Minibinder variants against a thioredoxin domain-containing protein

The target is a thioredoxin domain-containing protein, shown here as: MLWTAACLLLASCHAGTGTAGSDEKSGPVPAAERRAAPDLAGDSLDGKPLRLSDYRGKVVVLNAWASYCGPCRAEVPELDAAQKHLAAKGVRFLGLDADSDTAGGRAFQRDHRLAYPSFSDPSGHQMLKFPRGSVPRGVPFTVVIDARGRMAHVHPGPVTEEELRDLVLPLTHA

The starting binder is: MDLRKAIEDPQGFEYEVDDLRVLALAKKNDDGTYNFRVAFEKNGKFKSFKLYKVPKEKIDDEFYEKIEEKIEQ

Co-folded model of the target and the binder:
């Protein structure tokens, strides 16, 4: 006499489906799997209009940072080196100042001589445009956006020049 | 389920219900208090507010209920 199906619903089993295809394989997400980047649109820290969709046709490296963020400060040399190497390939860099202290953000941009404009986001409006769960909620993070405006990679935490080159160069061929 | 389970060390929270989208970012201060920036959009209208120096012990279910009330105006 036996009953009771041990009906294991292993839908929560994450071993075979989770992030097994993470970026440890040194490549961007396949084009068919990429999500559209939101159209970030607003003022730069310098008070000039800035719109992500104006960069269609170019690979974009979008780096989210804040002036209070130690790891963000530490990664600036890596971003600067990557920007210099990748600019000749038509790659564009943009920042996203994720903090409400706009004056602190302008000082950070000036003091570190960032070679690219940053969105000013004191209200969180630009951050809110990212679909839920598509980017980390803390800085720094970097989004690599392909020439069609799709998110090819989301990198939580600090990034190196080498990591950026490996992610970006495959997207710049023709 | 409420995404605010990580109250002990909040990194922020987000949720969507119907036409409401909410993203709150938390920043821990040197004195152990928290600053929040709450951004939300409903029916295409964006709004935000900030909370400063919130003691960790006050970040409980009632705190989040008051945030939700403030979002609803």
């Amino acid at each position: 006499m036996l009953w009771t199906a041990a009906c294991l619903l292993l839908a929560s089993c994450h071993a075979g489906t989770g992030t097994a295809g993470s970026d440890e394989k040194s490549g961007p997400v396949p084009a068919a799997e990429r999500r559209a980047a939101p159209d970030l649109a607003g003022d730069s820290l310098d008070g000039k209009p800035l719109r992500l969709s104006d960069y269609r046709g170019k690979v974009v490296v979008l780096n989210a940072w804040a002036s209070y963020c130690g790891p963000c400060r530490a990664e600036v040399p890596e971003l600067d080196a990557a920007q210099k190497h990748l600019a000749a390939k038509g790659v564009r860099f943009l920042g996203l100042d994720a903090d409400s202290d706009t004056a602190g953000g302008r000082a950070f941009q000036r003091d570190h001589r960032l070679a690219y404009p940053s969105f000013s986001d004191p209200s969180g409006h630009q951050m809110l445009k990212f679909p839920r769960g598509s980017v980390p909620r803390g800085v720094p993070f970097t989004v690599v956006i392909d020439a069609r405006g799709r998110m090819a990679h989301v990198h939580p935490g600090p990034v190196t020049e080498e990591e950026l080159r490996d992610l970006v160069l495959p997207l710049t061929h023709a | 389920m409420d995404l605010r389970k990580a109250i002990e060390d909040p990194q922020g929270f987000e949720y969507e219900v119907d036409d409401l989208r909410v993203l709150a970012l938390a920043k821990k201060n040197d004195d152990g208090t928290y600053n929040f920036r709450v951004a939300f959009e409903k029916n295409g209208k964006f709004k935000s507010f900030k909370l400063y120096k919130v003691p960790k012990e006050k970040i409980d279910d009632e705190f989040y209920e008051k945030i939700e009330e403030k979002i609803e105006q």

All structures and binding changes are computed rather than measured, and reflect how a structure prediction model rates each variant's interface.

1. Glu14Ser, in the binder's first strand, leaves predicted affinity about level. Glutamate packs against target Arg132 and Arg137, forms a salt bridge with the latter and hydrogen-bonds to the Gly133 backbone. Serine only grazes Arg137, while binder Lys50 gains a bond to the target's Ser100 backbone. The salt bridge appears dispensable, and the starting design remains the incumbent.

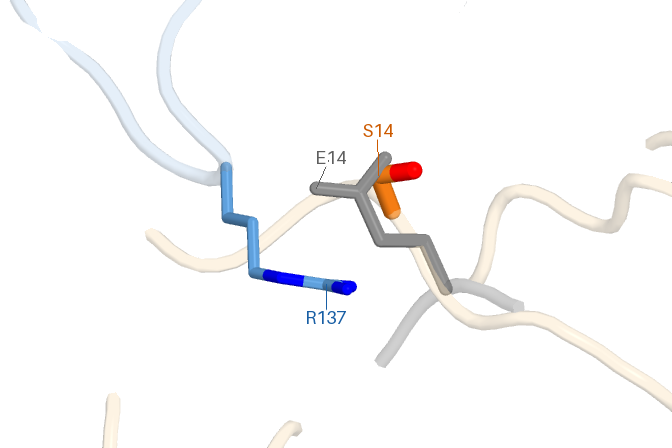
Glu14Ser near target Arg137, with the old binder superimposed on the new pose, the old side chain gray, the new one orange and target residues blue. In every panel, a dashed line is a polar contact in that particular model; some don't hold up in repeat predictions, and the text doesn't count them.

2. Ser48His and Lys50His, both in the fourth strand, together make little computed difference. His48 rests on target Ser123 as serine does. His50 replaces packing against target Ser100 with hydrogen bonds to that residue and the Pro122 backbone, and binder Asp9, Gln11 and Gly12 engage target Arg137. The added contacts bring no net benefit, and neither swap is kept.

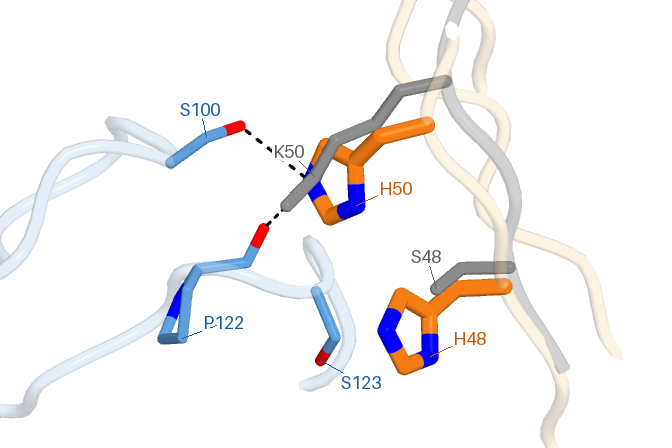
Ser48His and Lys50His with target Ser100, Pro122 and Ser123.

3. Ala39Trp, in the third strand, ranks far lower than the incumbent. Alanine lies against target Gly124, where the lack of a side chain allows a close approach. With tryptophan the model finds no reliable binding arrangement, probably because the indole cannot fit that narrow space. Alanine stays.

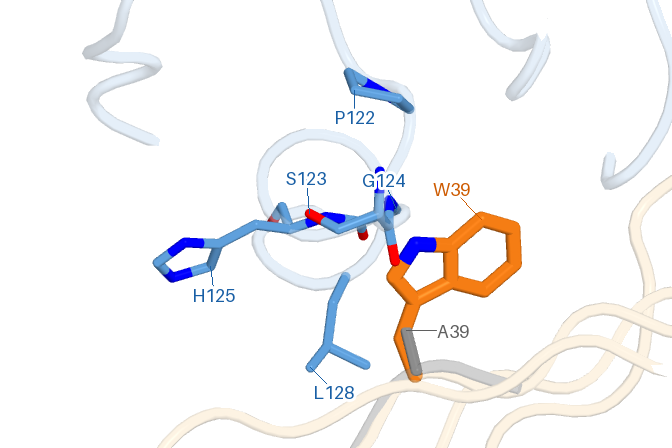
Ala39Trp superimposed on the earlier pose, near target Ser123, Gly124 and Leu128.

4. Leu23Trp, in the second strand, is expected to hurt binding severely. Leucine makes hydrophobic contact with Met127 and Leu128 in a target helix, whereas the tryptophan variant cannot be placed with confidence. Tryptophan is also hydrophobic, so its size and shape are the likelier problem. The swap is dropped.

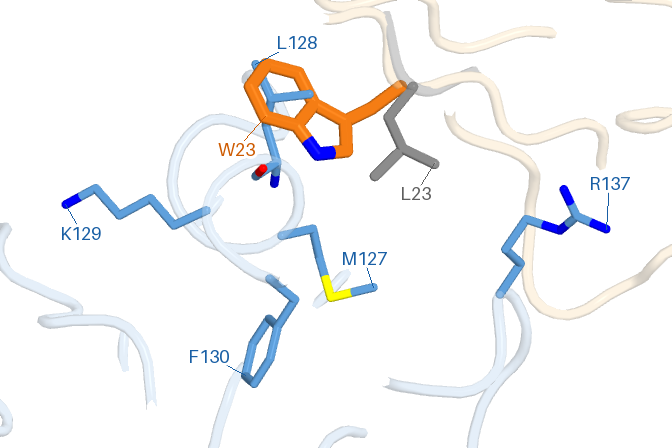
Leu23Trp superimposed on the earlier pose, near target Met127, Leu128 and Arg137.

5. With Arg37Tyr, in the third strand, predicted affinity falls sharply. Arginine hydrogen-bonds to the target backbone at Ala98 and Asp121 and lies along Ser123 and Gly124. Tyrosine gives no dependable pose, plausibly because a rigid phenol lacks arginine's flexible reach and array of hydrogen-bond donors. The incumbent stands.

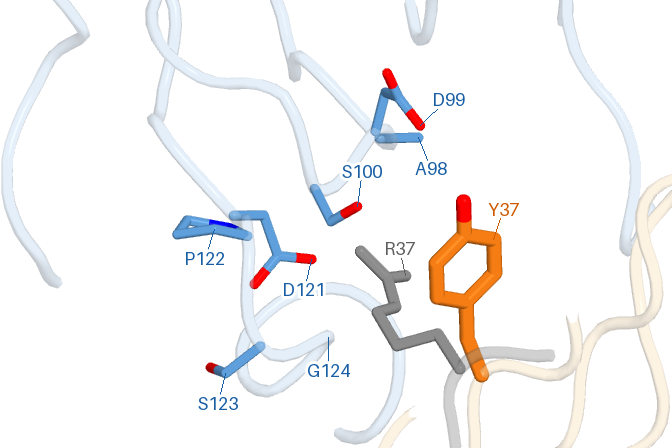
Arg37Tyr superimposed on the earlier pose, near target Ala98, Asp121, Ser123 and Gly124.

6. Pro10Ala, in the loop before the first strand, scores above the incumbent. Proline has no consistent target contact, and alanine merely brushes target Arg137 and Gly138. Elsewhere, binder Arg37 gains packing on target Pro122, and binder Lys50 bonds to the target's Ser100 backbone. Direct contact explains little, though removing proline's backbone constraint may let the binder settle differently. This variant becomes the incumbent.

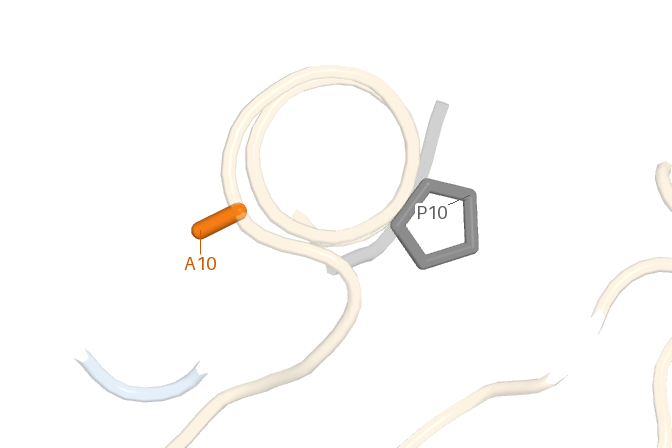
Pro10Ala, with the old binder superimposed on the new pose and no target residue close enough to draw.

7. Arg37Asp, back in the third strand, underperforms badly in silico. The incumbent's arginine packs against target Ser100 and Pro122 through Gly124, and bonds to the Asp121 and Pro122 backbones. Aspartate yields no trustworthy complex. It is short, cannot donate those bonds and would bring negative charge toward target Asp121, any of which could contribute. Arginine is retained.

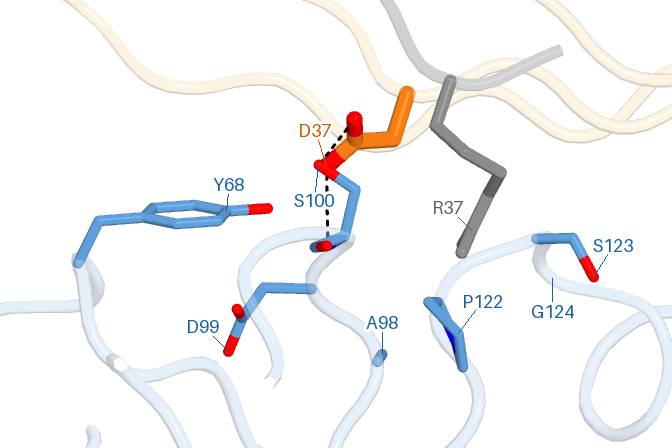
Arg37Asp with target Ala98, Asp99, Ser100 and Pro122 through Gly124.

8. Leu25Arg, in the second strand, ranks lower. Arginine preserves leucine's packing on target Ala98 and adds a hydrogen bond to its backbone. Binder Arg37 also bonds there and binder Lys27 pairs with target Asp101, while binder Lys50 loses its bond to target Ser100. These mostly added contacts do not explain the decline, although partly burying a charge may be costly. Leucine stays.

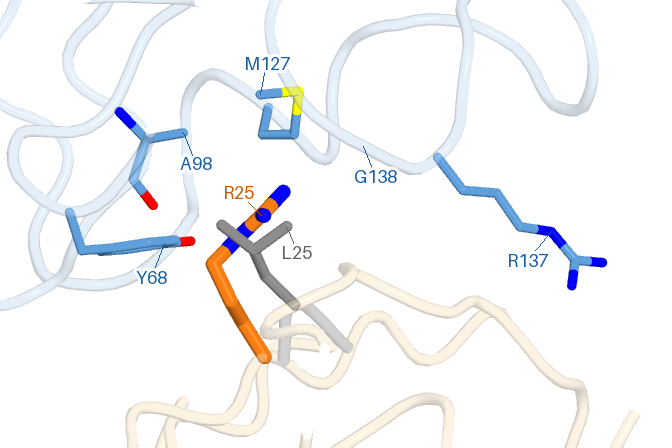
Leu25Arg with target Tyr68, Ala98, Met127 and Arg137.

9. Gln11Phe and Gly12Leu, where the loop enters the first strand, score about even with the incumbent. Phe11 gives up glutamine's bond to the target's Val139 backbone and only skims Arg137. Leu12, replacing a glycine with hardly any contact, packs on target Met127 and Val135 and forms a backbone-to-backbone bond with Arg137. The binder shifts, and its Glu14 and Arg37 lose packing on target Arg137 and Pro122, respectively. Gains and losses may cancel, and the pair is set aside.

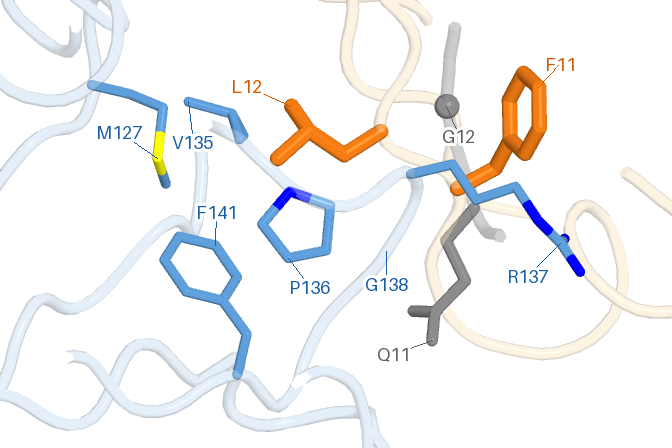
Gln11Phe and Gly12Leu near target Met127, Val135 and Arg137, with the old binder superimposed on the new pose.

10. Arg21Glu, in the second strand, lowers predicted affinity. Arginine packs on target Leu128 and Arg132 and hydrogen-bonds to the Leu128 and Phe130 backbones. Glutamate keeps the packing and forms a salt bridge with target Arg137, but the backbone bonds disappear, as does binder Arg37's packing on target Pro122. Complementary charge alone seems insufficient here, and the incumbent is unchanged.

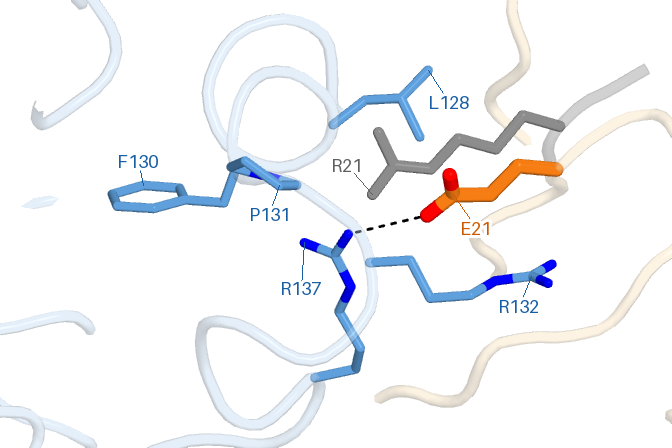
Arg21Glu with target Leu128, Phe130, Arg132 and Arg137.

11. Leu23Val, also in the second strand, is expected to help. The side chain moves from target Met127 and Leu128 to Leu128 and Arg137. Binder Arg37 gains a bond to the target's Ala98 backbone, although binder contacts with target Ser100 and Arg132 thin out. Valine suits a β-strand and, given the tryptophan result, a compact hydrophobic group probably fits this spot best. Val23 joins Ala10 in the incumbent.

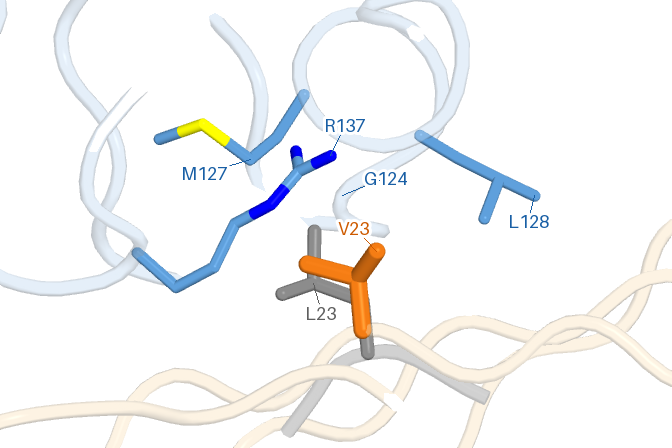
Leu23Val with target Gly124, Met127, Leu128 and Arg137.

12. Arg21Phe and Phe40Leu, in the second and third strands, together outperform the incumbent in silico. Phe21 packs on target Leu128 and Arg132, giving up arginine's backbone bonds but removing a positive charge near target Arg137. Residue 40 has only marginal contact with target Leu128 before and after. The pose changes, and binder Arg37 trades its bond to the target's Pro122 backbone for packing on Ala98 and Ser100 and a salt bridge with Asp121. An aromatic face may suit position 21 better than either charge, but neither swap is tested alone. Both are carried forward.

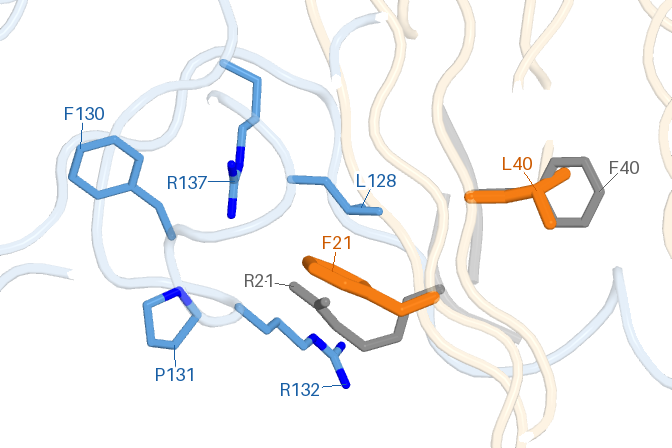
Arg21Phe and Phe40Leu near target Leu128, Arg132 and Arg137, with the old binder superimposed on the new pose.

13. Ala10His in the loop and Arg37His in the third strand jointly score below the incumbent. His10 lightly touches target Gly138 and Val139, where alanine has no steady contact. His37 retains packing on target Ser100 and Ser123 and bonds to the Pro122 backbone, but loses the Ala98 and Asp121 backbone bonds and the salt bridge. The binder shifts, parting its Ala39 from target Leu128. Losing arginine is the likelier cause, although the pairing leaves this open, and neither swap is adopted.

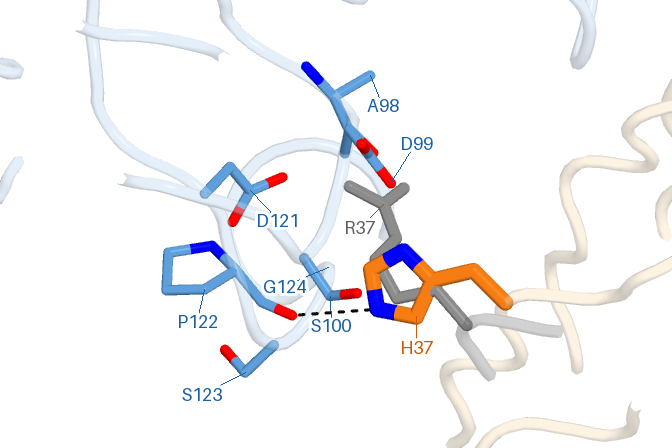
Arg37His with target Ala98, Ser100, Asp121, Pro122 and Ser123.

14. Arg37Tyr, now in the updated incumbent, again ranks far lower. The model cannot settle on a pose without the arginine, which here bonds to the target backbone at Ala98 and Asp121 and pairs with Asp121's charge. The intervening swaps apparently do not relieve this dependence, so Arg37 remains.

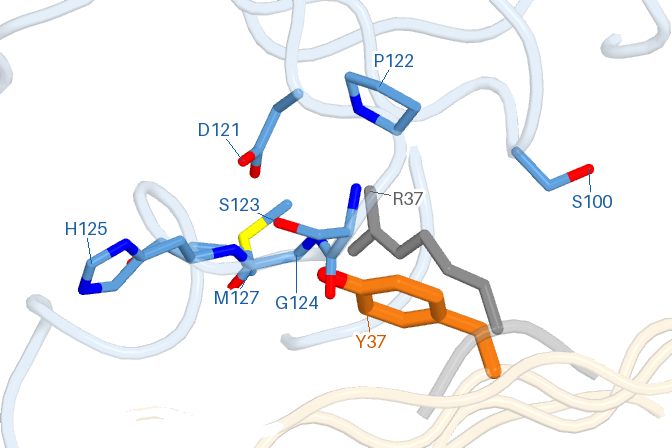
Arg37Tyr superimposed on the earlier pose, near target Ser100 and Asp121 through Gly124.

15. Phe13His, in the first strand, brings a steep fall in predicted affinity. Phenylalanine packs on target Ala15, whereas the more polar histidine leaves it and just grazes Arg137. Binder Ser48 gains a bond to the target's Ser123 backbone, but binder Arg37 loses its packing on target Ala98 and its salt bridge with Asp121. The phenyl ring may help hold the wider interface in position, and it is kept.

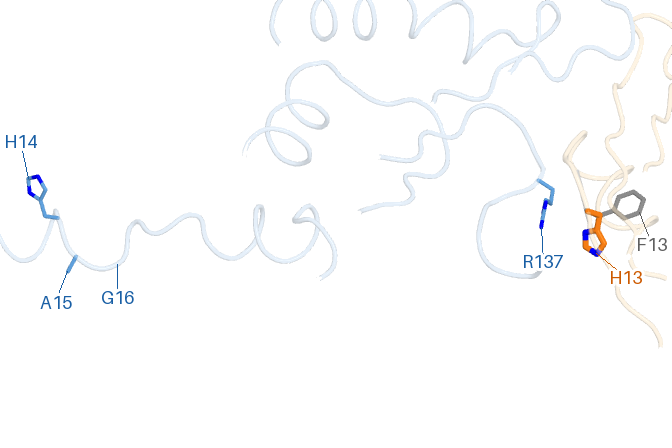
Phe13His with target His14, Ala15, Gly16 and Arg137.

The best design is variant 12, which carries Pro10Ala, Arg21Phe, Leu23Val and Phe40Leu, has a confidently modelled interface and ranks far higher than the start: MDLRKAIEDAQGFEYEVDDLFVVALAKKNDDGTYNFRVALEKNGKFKSFKLYKVPKEKIDDEFYEKIEEKIEQ

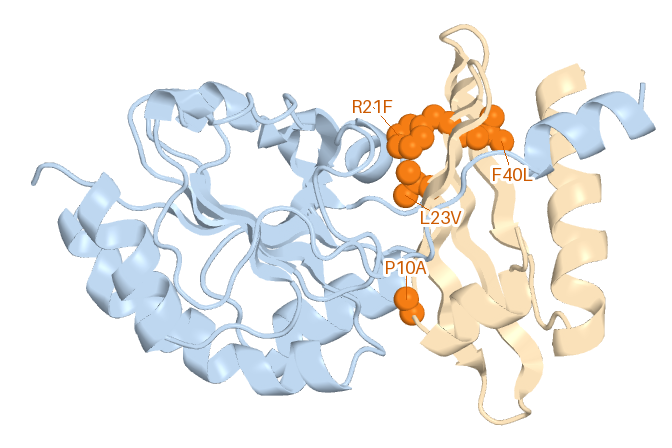
The final complex, with the target pale blue, the binder pale orange and side chains that differ from the start as orange spheres.

For this target, the predictions favor a binder sheet laid across the stretch from Asp121 to Leu128. Its clearest anchor is binder Arg37, whose long, cationic side chain reaches target Ala98 and Asp121. Around target Gly124 and Leu128, they favor small nonpolar groups at binder positions 39 and 23, alanine and valine, with binder Phe46 packing alongside. They also favor Leu25 against target Ala98, Phe13 against target Ala15, alanine over proline at loop position 10 and, in combination with Leu40, Phe21 against target Leu128 and Arg132.

The predictions argue against replacing binder Arg37, crowding positions 23 or 39 with tryptophan, and placing histidine at 13, glutamate at 21 or arginine at 25. Binder positions 11, 12, 14, 48 and 50 appear tolerant of the swaps tried. An extra hydrogen bond or salt bridge does not by itself raise predicted affinity.